# A helical minibinder for the Qin prophage NU1-like protein

A glycine set within a helix is the most distinctive residue of this site: having no side chain, it leaves a shallow hollow among leucines. It belongs to the prophage Qin DNA packaging protein NU1-like protein of Enterobacteriaceae, our target. The binder has 68 residues and forms two helices. All structures and binding outcomes here are computed rather than measured.

Target sequence: MCLMAIAKTTYEEKLLIARWELTAEQAVTQQLKNEVSKGKLIDTGFCIFALSKLAMALSSTLDSIPLSMQRQFPDLTPRHLDHLKTLIAKGANQCARAGDKLPDLLDEYIRATTE

Starting binder: PKIFKYIESLISSFRNLADVLSNIADDDDDDGEAAEILTFLASSLRNVADDLEEFLEELKEEDAEARQ

Predicted structure:
């Protein structure tokens, strides 16, 4: 098992730059993909809830990118860092707005099922 | 340099994730609010990737000017 542990560490080192930013999104996305594949048996309200959690996870991960890049690339100028923060905030806000749709969508779902 | 490769990796990852979300939305035989949310998230990620690509181009241009 030492060779697998060494290979695992080397793999993580080669993907170090990008891997951190996407690990949470990849896990949530795979869980969502699995839940949608089972969707014939799972309540639609659960799928909407899972999508809102994914949207919040994406927003949170996006918000962490400027700090991570500042740590990894300390030579970034304040101008470039501010530009990066602005574009990231725009994308993070867009992802968070998907979560804001949850109350309306859940209300529509409840209304449609209790008619 | 190393920062260019890092940003390129982010762009590729966000575009790949957006494609996965779009495929899930397209494969759903129930076209309700789940597909709308997935499509909106995919579009949001593509917008981030496009903005990052523009940012990367600016970094590359400034690096090329500094080398002159």
């Amino acid at each position: 098992m030492c060779l697998m542990a060494i290979a695992k560490t080397t793999y993580e080192e080669k993907l170090l730059i990008a891997r951190w930013e996407l690990t949470a999104e990849q896990a949530v996305t795979q869980q969502l993909k699995n839940e949608v594949s089972k969707g014939k048996l799972i309540d639609t309200g659960f799928c909407i809830f899972a999508l809102s959690k994914l949207a919040m996870a994406l927003s949170s991960t996006l918000d962490s990118i400027p700090l991570s890049m500042q740590r990894q690339f300390p030579d970034l100028t304040p101008r470039h860092l501010d530009h990066l923060k602005t574009l990231i905030a725009k994308g993070a806000n867009q992802c968070a707005r998907a979560g804001d749709k949850l109350p309306d969508l859940l209300d529509e779902y409840i209304r449609a099922t209790t008619e | 340099p190393k920062i260019f490769k890092y940003i390129e990796s982010l762009i590729s990852s966000f575009r790949n994730l957006a494609d996965v979300l779009s495929n899930i939305a397209d494969d759903d035989d129930d076209d309700g609010e789940a597909a709308e949310i997935l499509t909106f998230l995919a579009s949001s990620l593509r917008n981030v990737a496009d903005d990052l690509e523009e940012f990367l181009e600016e970094l590359k241009e400034e690096d090329a000017e500094a080398r002159q």

That glycine is the target's Gly91, initially covered by the binder's Val48. Each variant is built on, and compared with, the working design, the best so far. Substitutions are always in the binder, and the residues described as being touched are the target's.

## The surface around the target's Met69 and His80

The first variant changes isoleucine 7 to threonine, leucine 17 to lysine, serine 44 to alanine and phenylalanine 55 to tyrosine. Ile7 rests on Met69, Leu17 on Thr29, and Phe55 on His80, His83, Leu84 and Leu87; Ser44 grazes Gln94 and Cys95. It would seem that the set leaves predicted affinity higher, and it becomes the working design. Tyr55 keeps the ring's packing and adds a hydrogen bond to the His80 backbone, while Ala44 settles against Gln94. Either could help, whereas Thr7 and Lys17 make only faint contact.

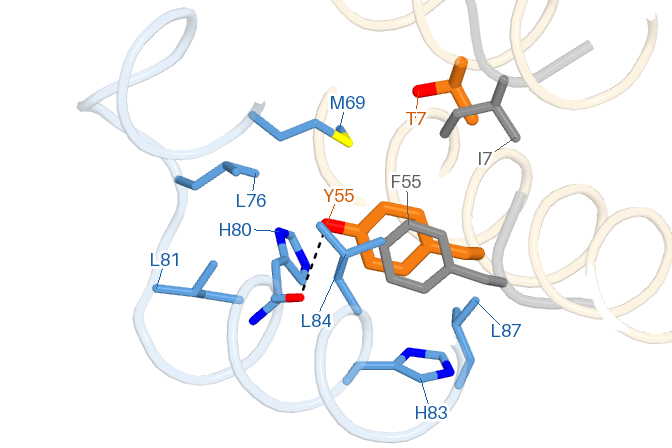
Phenylalanine 55 to tyrosine and isoleucine 7 to threonine near the target's His80, Leu87 and Met69, with old side chains gray, new ones orange and target residues blue. Throughout, dashed lines are the polar contacts of just the one model drawn; only those that persist from model to model count as bonds in the text.

Next come isoleucine 3 to phenylalanine and leucine 45 to valine. Ile3 lies against Met69, Phe73 and Leu76, and Leu45 against Leu58. In a word, the prediction is worse, and greatly so. No reliable pose emerges. The ring may crowd its patch, or valine may fall short of Leu58.

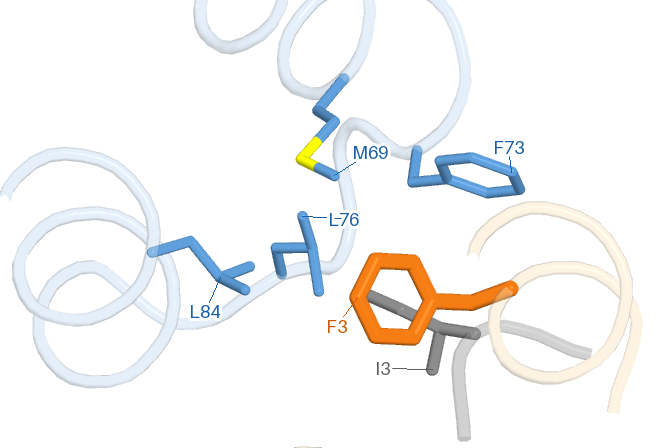
Isoleucine 3 to phenylalanine beside the target's Met69, Phe73 and Leu76.

## Along the binder's second helix

This variant takes valine 20 to alanine, alanine 34 to glycine, alanine 44 to isoleucine and glutamate 62 to alanine. Val20 meets Gln26, Ala34 brushes Leu51, Ala44 meets Gln94, and Glu62 hydrogen-bonds to His80. Predicted affinity shows a steep decline from the working design. Ile44 reaches Gly91 and Cys95 as well, but Ala20 loses contact and Ala62 cannot hydrogen-bond. Glycine may also loosen the helix.

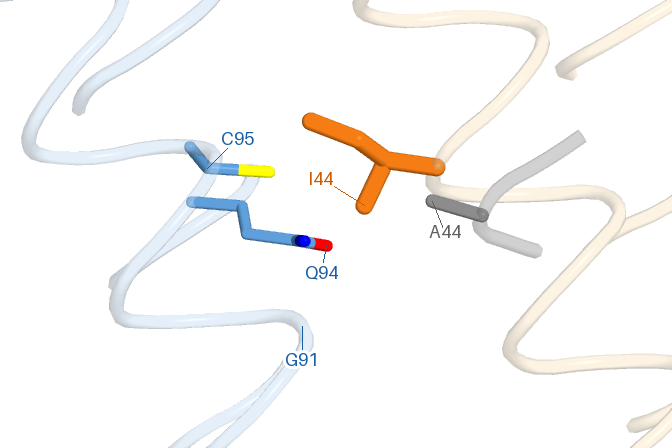
Alanine 44 to isoleucine beside the target's Gly91, Gln94 and Cys95.

Now we change leucine 38 to glutamate, phenylalanine 40 to tyrosine, leucine 41 to arginine and glutamate 62 to glutamine. Leu38 touches Leu51; Phe40 covers Gln94, Arg97 and Ala98; Leu41 sits among Leu54, Ala55, Leu58, Cys95 and Ala98; Glu62 bonds to His80. With these on the binder, predicted binding is far down. The complex cannot be placed with confidence, plausibly because burying charges on a nonpolar surface is costly.

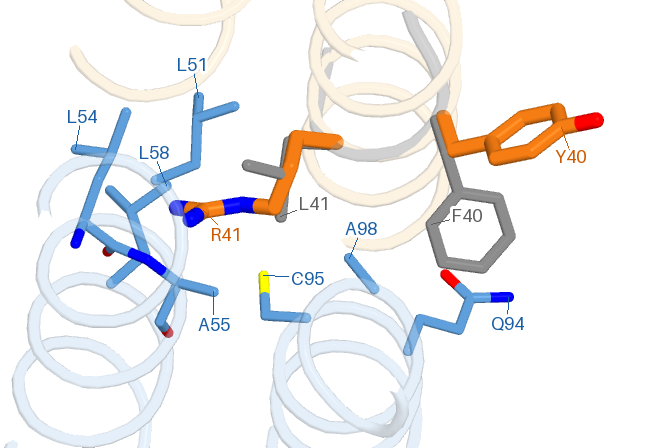
Leucine 41 to arginine and phenylalanine 40 to tyrosine, laid onto the earlier pose near the target's Leu54, Leu58 and Ala98.

Consider isoleucine 37 to arginine with glutamate 62 to aspartate, where the old residues meet Leu102 and His80 respectively. Put simply, the binder is expected to stick about as before, so the working design stays. Arg37 lies on Leu51 and Leu102 and hydrogen-bonds to the backbone of Ala98 and Asp100, which may offset the cost of its charge. Asp62 keeps the His80 bond and forms a salt bridge with Arg79.

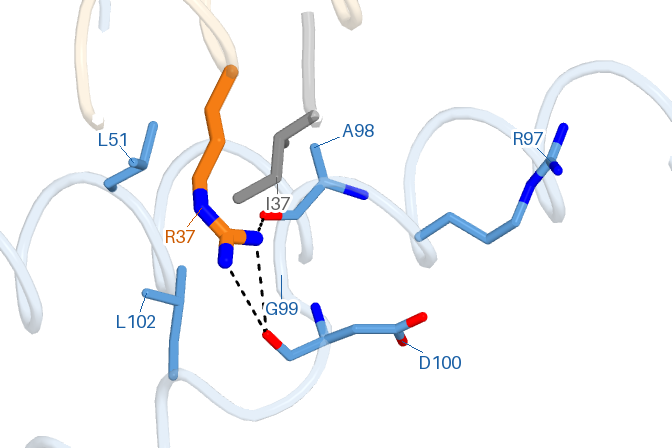
Isoleucine 37 to arginine among the target's Leu51, Ala98, Asp100 and Leu102.

## The middle of the interface

Valine 20 to leucine is paired with leucine 52 to methionine. Val20 touches Gln26, and Leu52 touches Leu87. Carrying both, the binder is severely impaired in predicted binding. Its placement becomes uncertain, and the contacts do not explain why such mild changes cost so much.

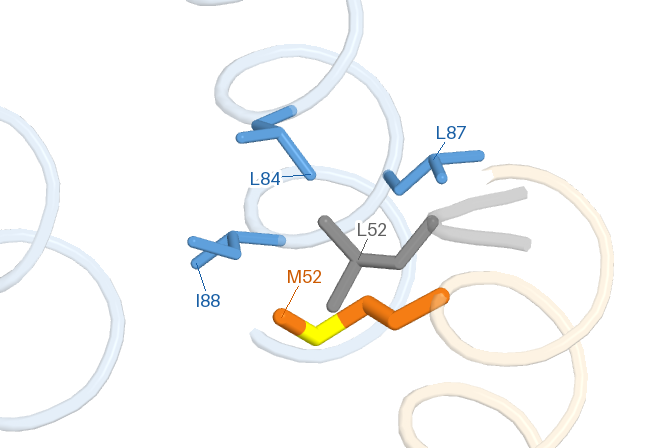
Leucine 52 to methionine near the target's Leu84, Leu87 and Ile88.

Another variant changes lysine 2 to arginine, leucine 21 to alanine, phenylalanine 40 to tyrosine and leucine 52 to aspartate. Lys2 skims Phe73, and Leu21 skims Thr29, Leu54 and Leu58; Phe40 covers Gln94, Arg97 and Ala98, and Leu52 meets Leu87. It would seem that these leave computed affinity much lower. No convincing arrangement is found, and a carboxylate facing Leu87 is one suspect.

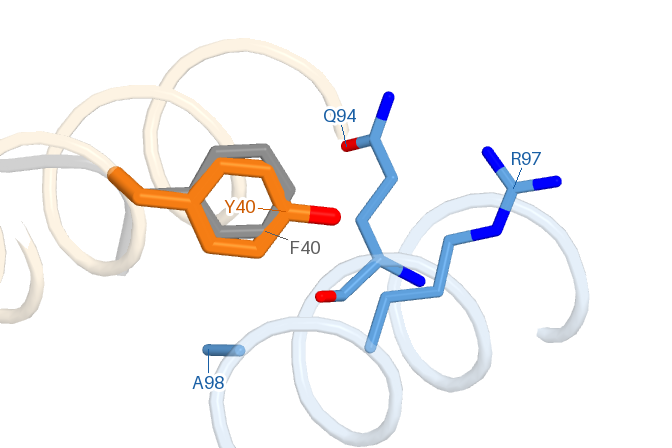
Phenylalanine 40 to tyrosine, laid onto the earlier pose by the target's Gln94, Arg97 and Ala98.

Then come tyrosine 6 to leucine, asparagine 16 to leucine, phenylalanine 40 to valine and leucine 45 to aspartate. Tyr6 rests on Met69, Gln72 and Phe73, Asn16 grazes Gln26, Phe40 spans Gln94 to Ala98, and Leu45 meets Leu58. Summed up briefly, the prediction is far worse. The model cannot settle the binder, perhaps because Asp45 brings charge to Leu58 while two aromatic rings disappear.

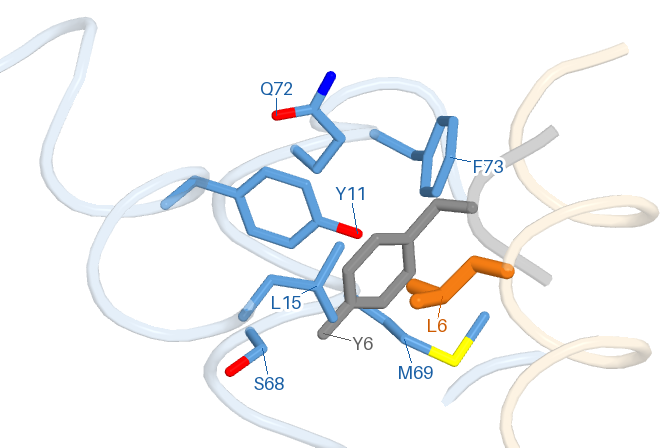
Tyrosine 6 to leucine near the target's Met69, Gln72 and Phe73.

Phenylalanine 40 to methionine now accompanies aspartate 51 to asparagine. Phe40 has its Gln94, Arg97 and Ala98 contacts, while Asp51 touches Leu87 and forms a salt bridge with Lys90. Predicted affinity registers a large decline. Met40 retains only Ala98. Asn51 hydrogen-bonds to the Leu87 backbone but loses the salt bridge, and Leu52 slips off Leu87. The missing charge may matter, though neither substitution is tested alone.

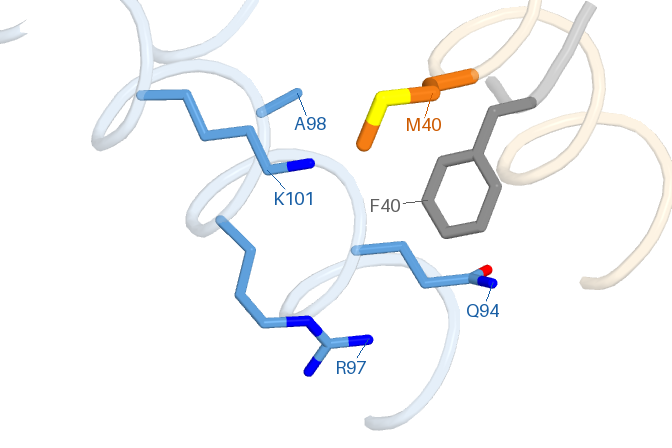
Phenylalanine 40 to methionine near the target's Gln94, Arg97, Ala98 and Lys101.

The next set is leucine 10 to isoleucine, leucine 21 to threonine, phenylalanine 40 to leucine and leucine 41 to phenylalanine. Leu10 meets Ile65, Leu21 brushes Thr29, Leu54 and Leu58, Phe40 spans Gln94 to Ala98, and Leu41 fills its pocket. On the binder, these send predicted binding sharply down. Ile10 keeps Ile65, Thr21 just reaches Thr29, and Leu40 holds only Ala98. Phe41 loses Leu54 and Leu58, suggesting that nonpolar character is not enough without the appropriate shape.

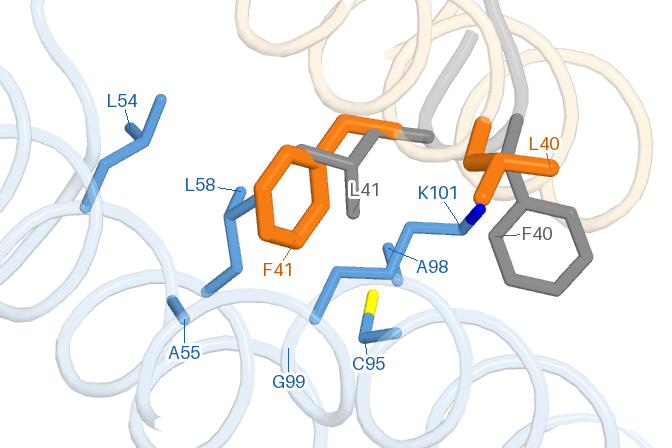
Leucine 41 to phenylalanine and phenylalanine 40 to leucine near the target's Ala55, Cys95 and Ala98.

## Around the target's Gly91 and Leu58

Tyrosine 6 to serine comes with valine 48 to tyrosine. Tyr6 lies on Met69, Gln72 and Phe73, and Val48 on Leu62 and Gly91. Put simply, the binder is predicted to stick far less tightly. There is no dependable pose; the glycine hollow may be too shallow for a ring, and serine offers little packing.

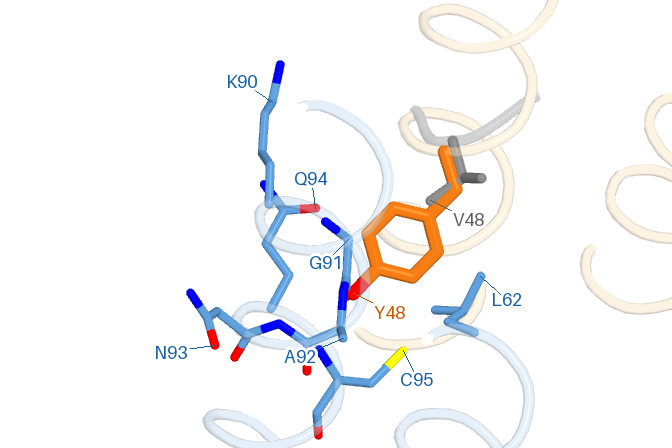
Valine 48 to tyrosine, laid onto the earlier pose near the target's Leu62 and Gly91.

We next change isoleucine 24 to valine and leucine 41 to alanine. Ile24 touches Thr29, and Leu41 sits between Leu54, Leu58 and Ala98. Carrying this pair, the binder is greatly impaired in modelled binding. Its position is unresolved, and alanine probably leaves the pocket underfilled.

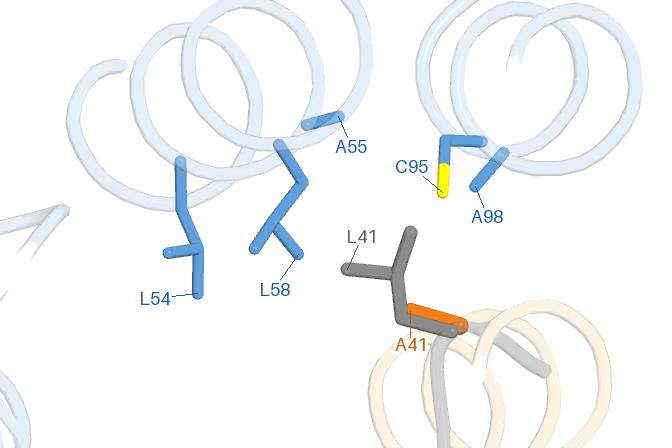
Leucine 41 to alanine, laid onto the earlier pose among the target's Leu54, Leu58 and Ala98.

Here the substitutions are leucine 10 to isoleucine, aspartate 29 to tyrosine, asparagine 47 to serine and leucine 52 to arginine. Leu10 meets Ile65 and Leu52 meets Leu87, while Asp29 and Asn47 graze Ser37 and Gln94 respectively. It would seem that predicted affinity ends much lower. No trustworthy complex results, possibly because arginine suits the spot beside Leu87 poorly.

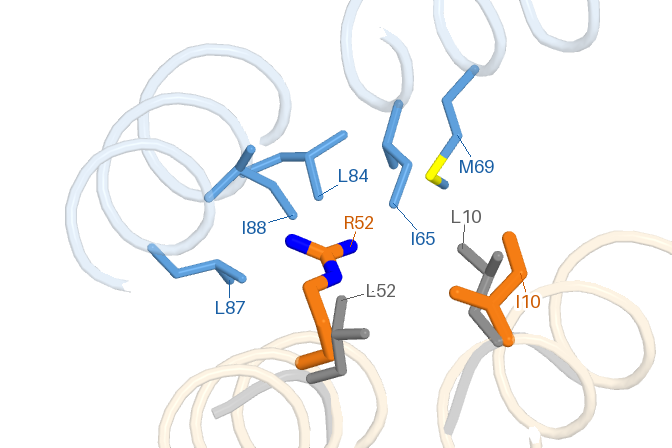
Leucine 52 to arginine and leucine 10 to isoleucine, laid onto the earlier pose near the target's Leu87 and Ile65.

Take aspartate 27 to phenylalanine, leucine 41 to serine, alanine 44 to glutamate and glutamate 62 to serine. Asp27 meets Lys33, Leu41 occupies its pocket, Ala44 meets Gln94, and Glu62 bonds to His80. My short summary of the prediction is much worse. The docking is again uncertain, and polar groups at 41 and 44 plausibly disrupt close packing.

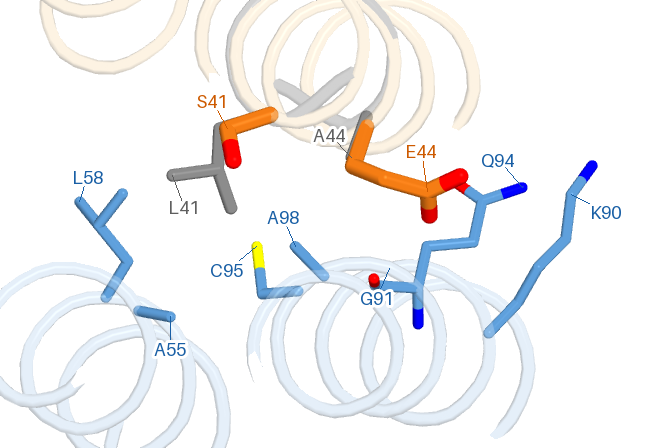
Leucine 41 to serine and alanine 44 to glutamate, laid onto the earlier pose near the target's Leu58, Gln94 and Cys95.

## The rim and its neighbors

Valine 20 to methionine joins glutamate 33 to leucine. Val20 touches Gln26, and Glu33 skims Leu105. Predicted affinity shows no real departure from the working design, which is kept. Met20 moves to Leu22 and Leu33 packs against Leu105, so extra nonpolar contact at the edge appears to buy little.

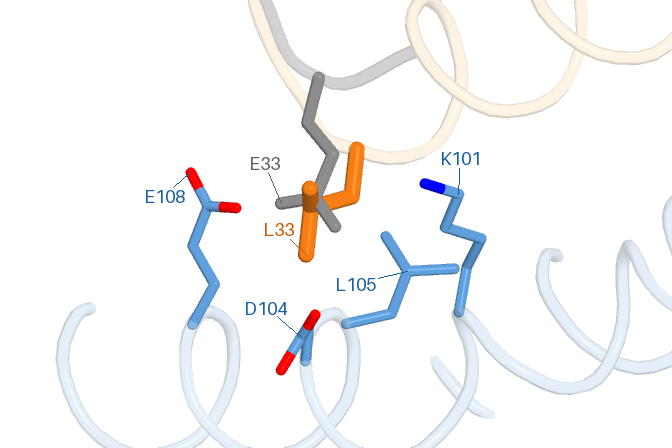
Glutamate 33 to leucine near the target's Lys101, Leu105 and Glu108.

Asparagine 47 to threonine comes with glutamate 62 to threonine. Asn47 brushes Gln94, and Glu62 bonds to His80. With these on the binder, predicted binding is flat, and neither is adopted. Thr47 only grazes Lys90 and Gln94. Thr62 preserves the His80 hydrogen bond, suggesting that charge is dispensable there.

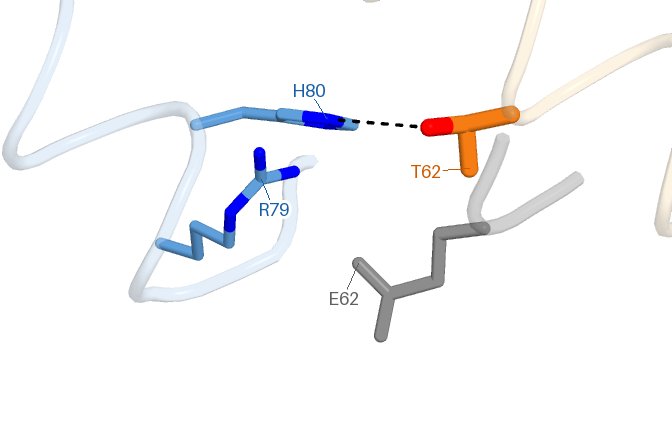
Glutamate 62 to threonine beside the target's Arg79 and His80.

Now consider alanine 34 to phenylalanine with phenylalanine 40 to methionine. Ala34 just reaches Leu51, and Phe40 covers Gln94, Arg97 and Ala98. Put simply, the binder is expected to stick more tightly, and this becomes the working design. Phe34 spreads over Cys47, Ile48 and Leu51, Met40 lies on Ala98 and Lys101, and Tyr6 gains a hydrogen bond to Gln72. Covering that nonpolar patch is the likelier cause, since Met40 also appears in a much poorer variant.

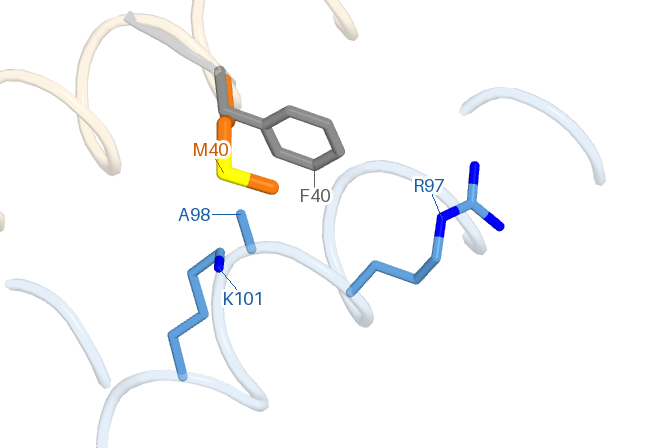
Phenylalanine 40 to methionine, with the old binder laid onto the new pose by the target's Arg97, Ala98 and Lys101.

Isoleucine 3 to methionine is combined with leucine 10 to isoleucine. Ile3 meets Met69, Phe73 and Leu76, while Leu10 now only brushes Ile65 and Met69. Carrying these, the binder is impaired in predicted binding. Met3 keeps the same partners and Ile10 packs against Ile65, so the contacts offer no explanation.

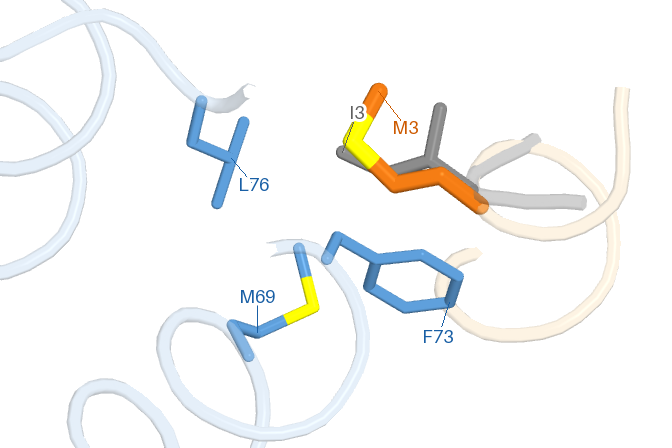
Isoleucine 3 to methionine, with the old binder laid onto the new pose by the target's Met69, Phe73 and Leu76.

Another pair is glycine 32 to proline and valine 48 to threonine. Gly32, in the loop, has no steady partner, and Val48 sits on Leu62 and Gly91. It would seem that predicted affinity stays about where it was, so the working design stands. Pro32 stays clear of the target, and Thr48 lightly touches Leu62, Leu87, Ile88 and Gly91. Its valine-like shape probably explains the tolerance.

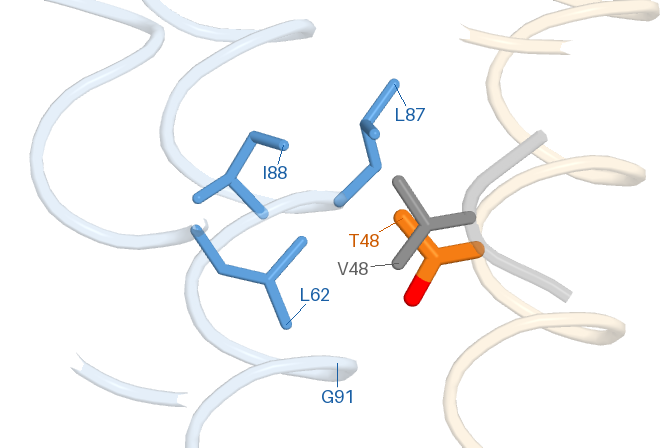
Valine 48 to threonine among the target's Leu62, Leu87, Ile88 and Gly91.

## The whole interface

The best design carries Thr7, Lys17, Phe34, Met40, Ala44 and Tyr55. It is predicted to bind far better than the start, with a confidently modelled interface.

Final binder: PKIFKYTESLISSFRNKADVLSNIADDDDDDGEFAEILTMLASALRNVADDLEEYLEELKEEDAEARQ

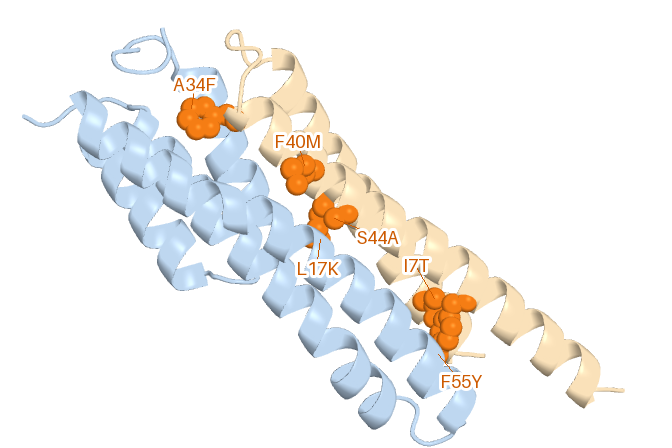
The final complex, with the target pale blue, the binder pale orange and side chains that differ from the start as orange spheres.

Because substitutions always come in groups, lessons about single positions remain inferences. The predictions favor a nonpolar stripe along the binder's second helix: Phe34 over the target's Cys47, Ile48 and Leu51, Leu38 on Leu51, Leu41 in the pocket between Leu54 and Ala98, Leu45 on Leu58 and Leu52 on Leu87. They favor small side chains near the target's Gly91, with alanine at binder position 44 and valine or threonine at 48. On the first helix, Ile3 and Tyr6 cover the target's Met69 and Phe73.

Around this core, they favor Tyr55 packing and hydrogen-bonding at the target's His80, and Asp51 paired with Lys90. Binder positions 33, 37 and 62 appear more forgiving. The changes to avoid, going by these predictions, are charges at 38, 41, 45 or 52, a ring at 48, and any shrinking or enlarging of Leu41.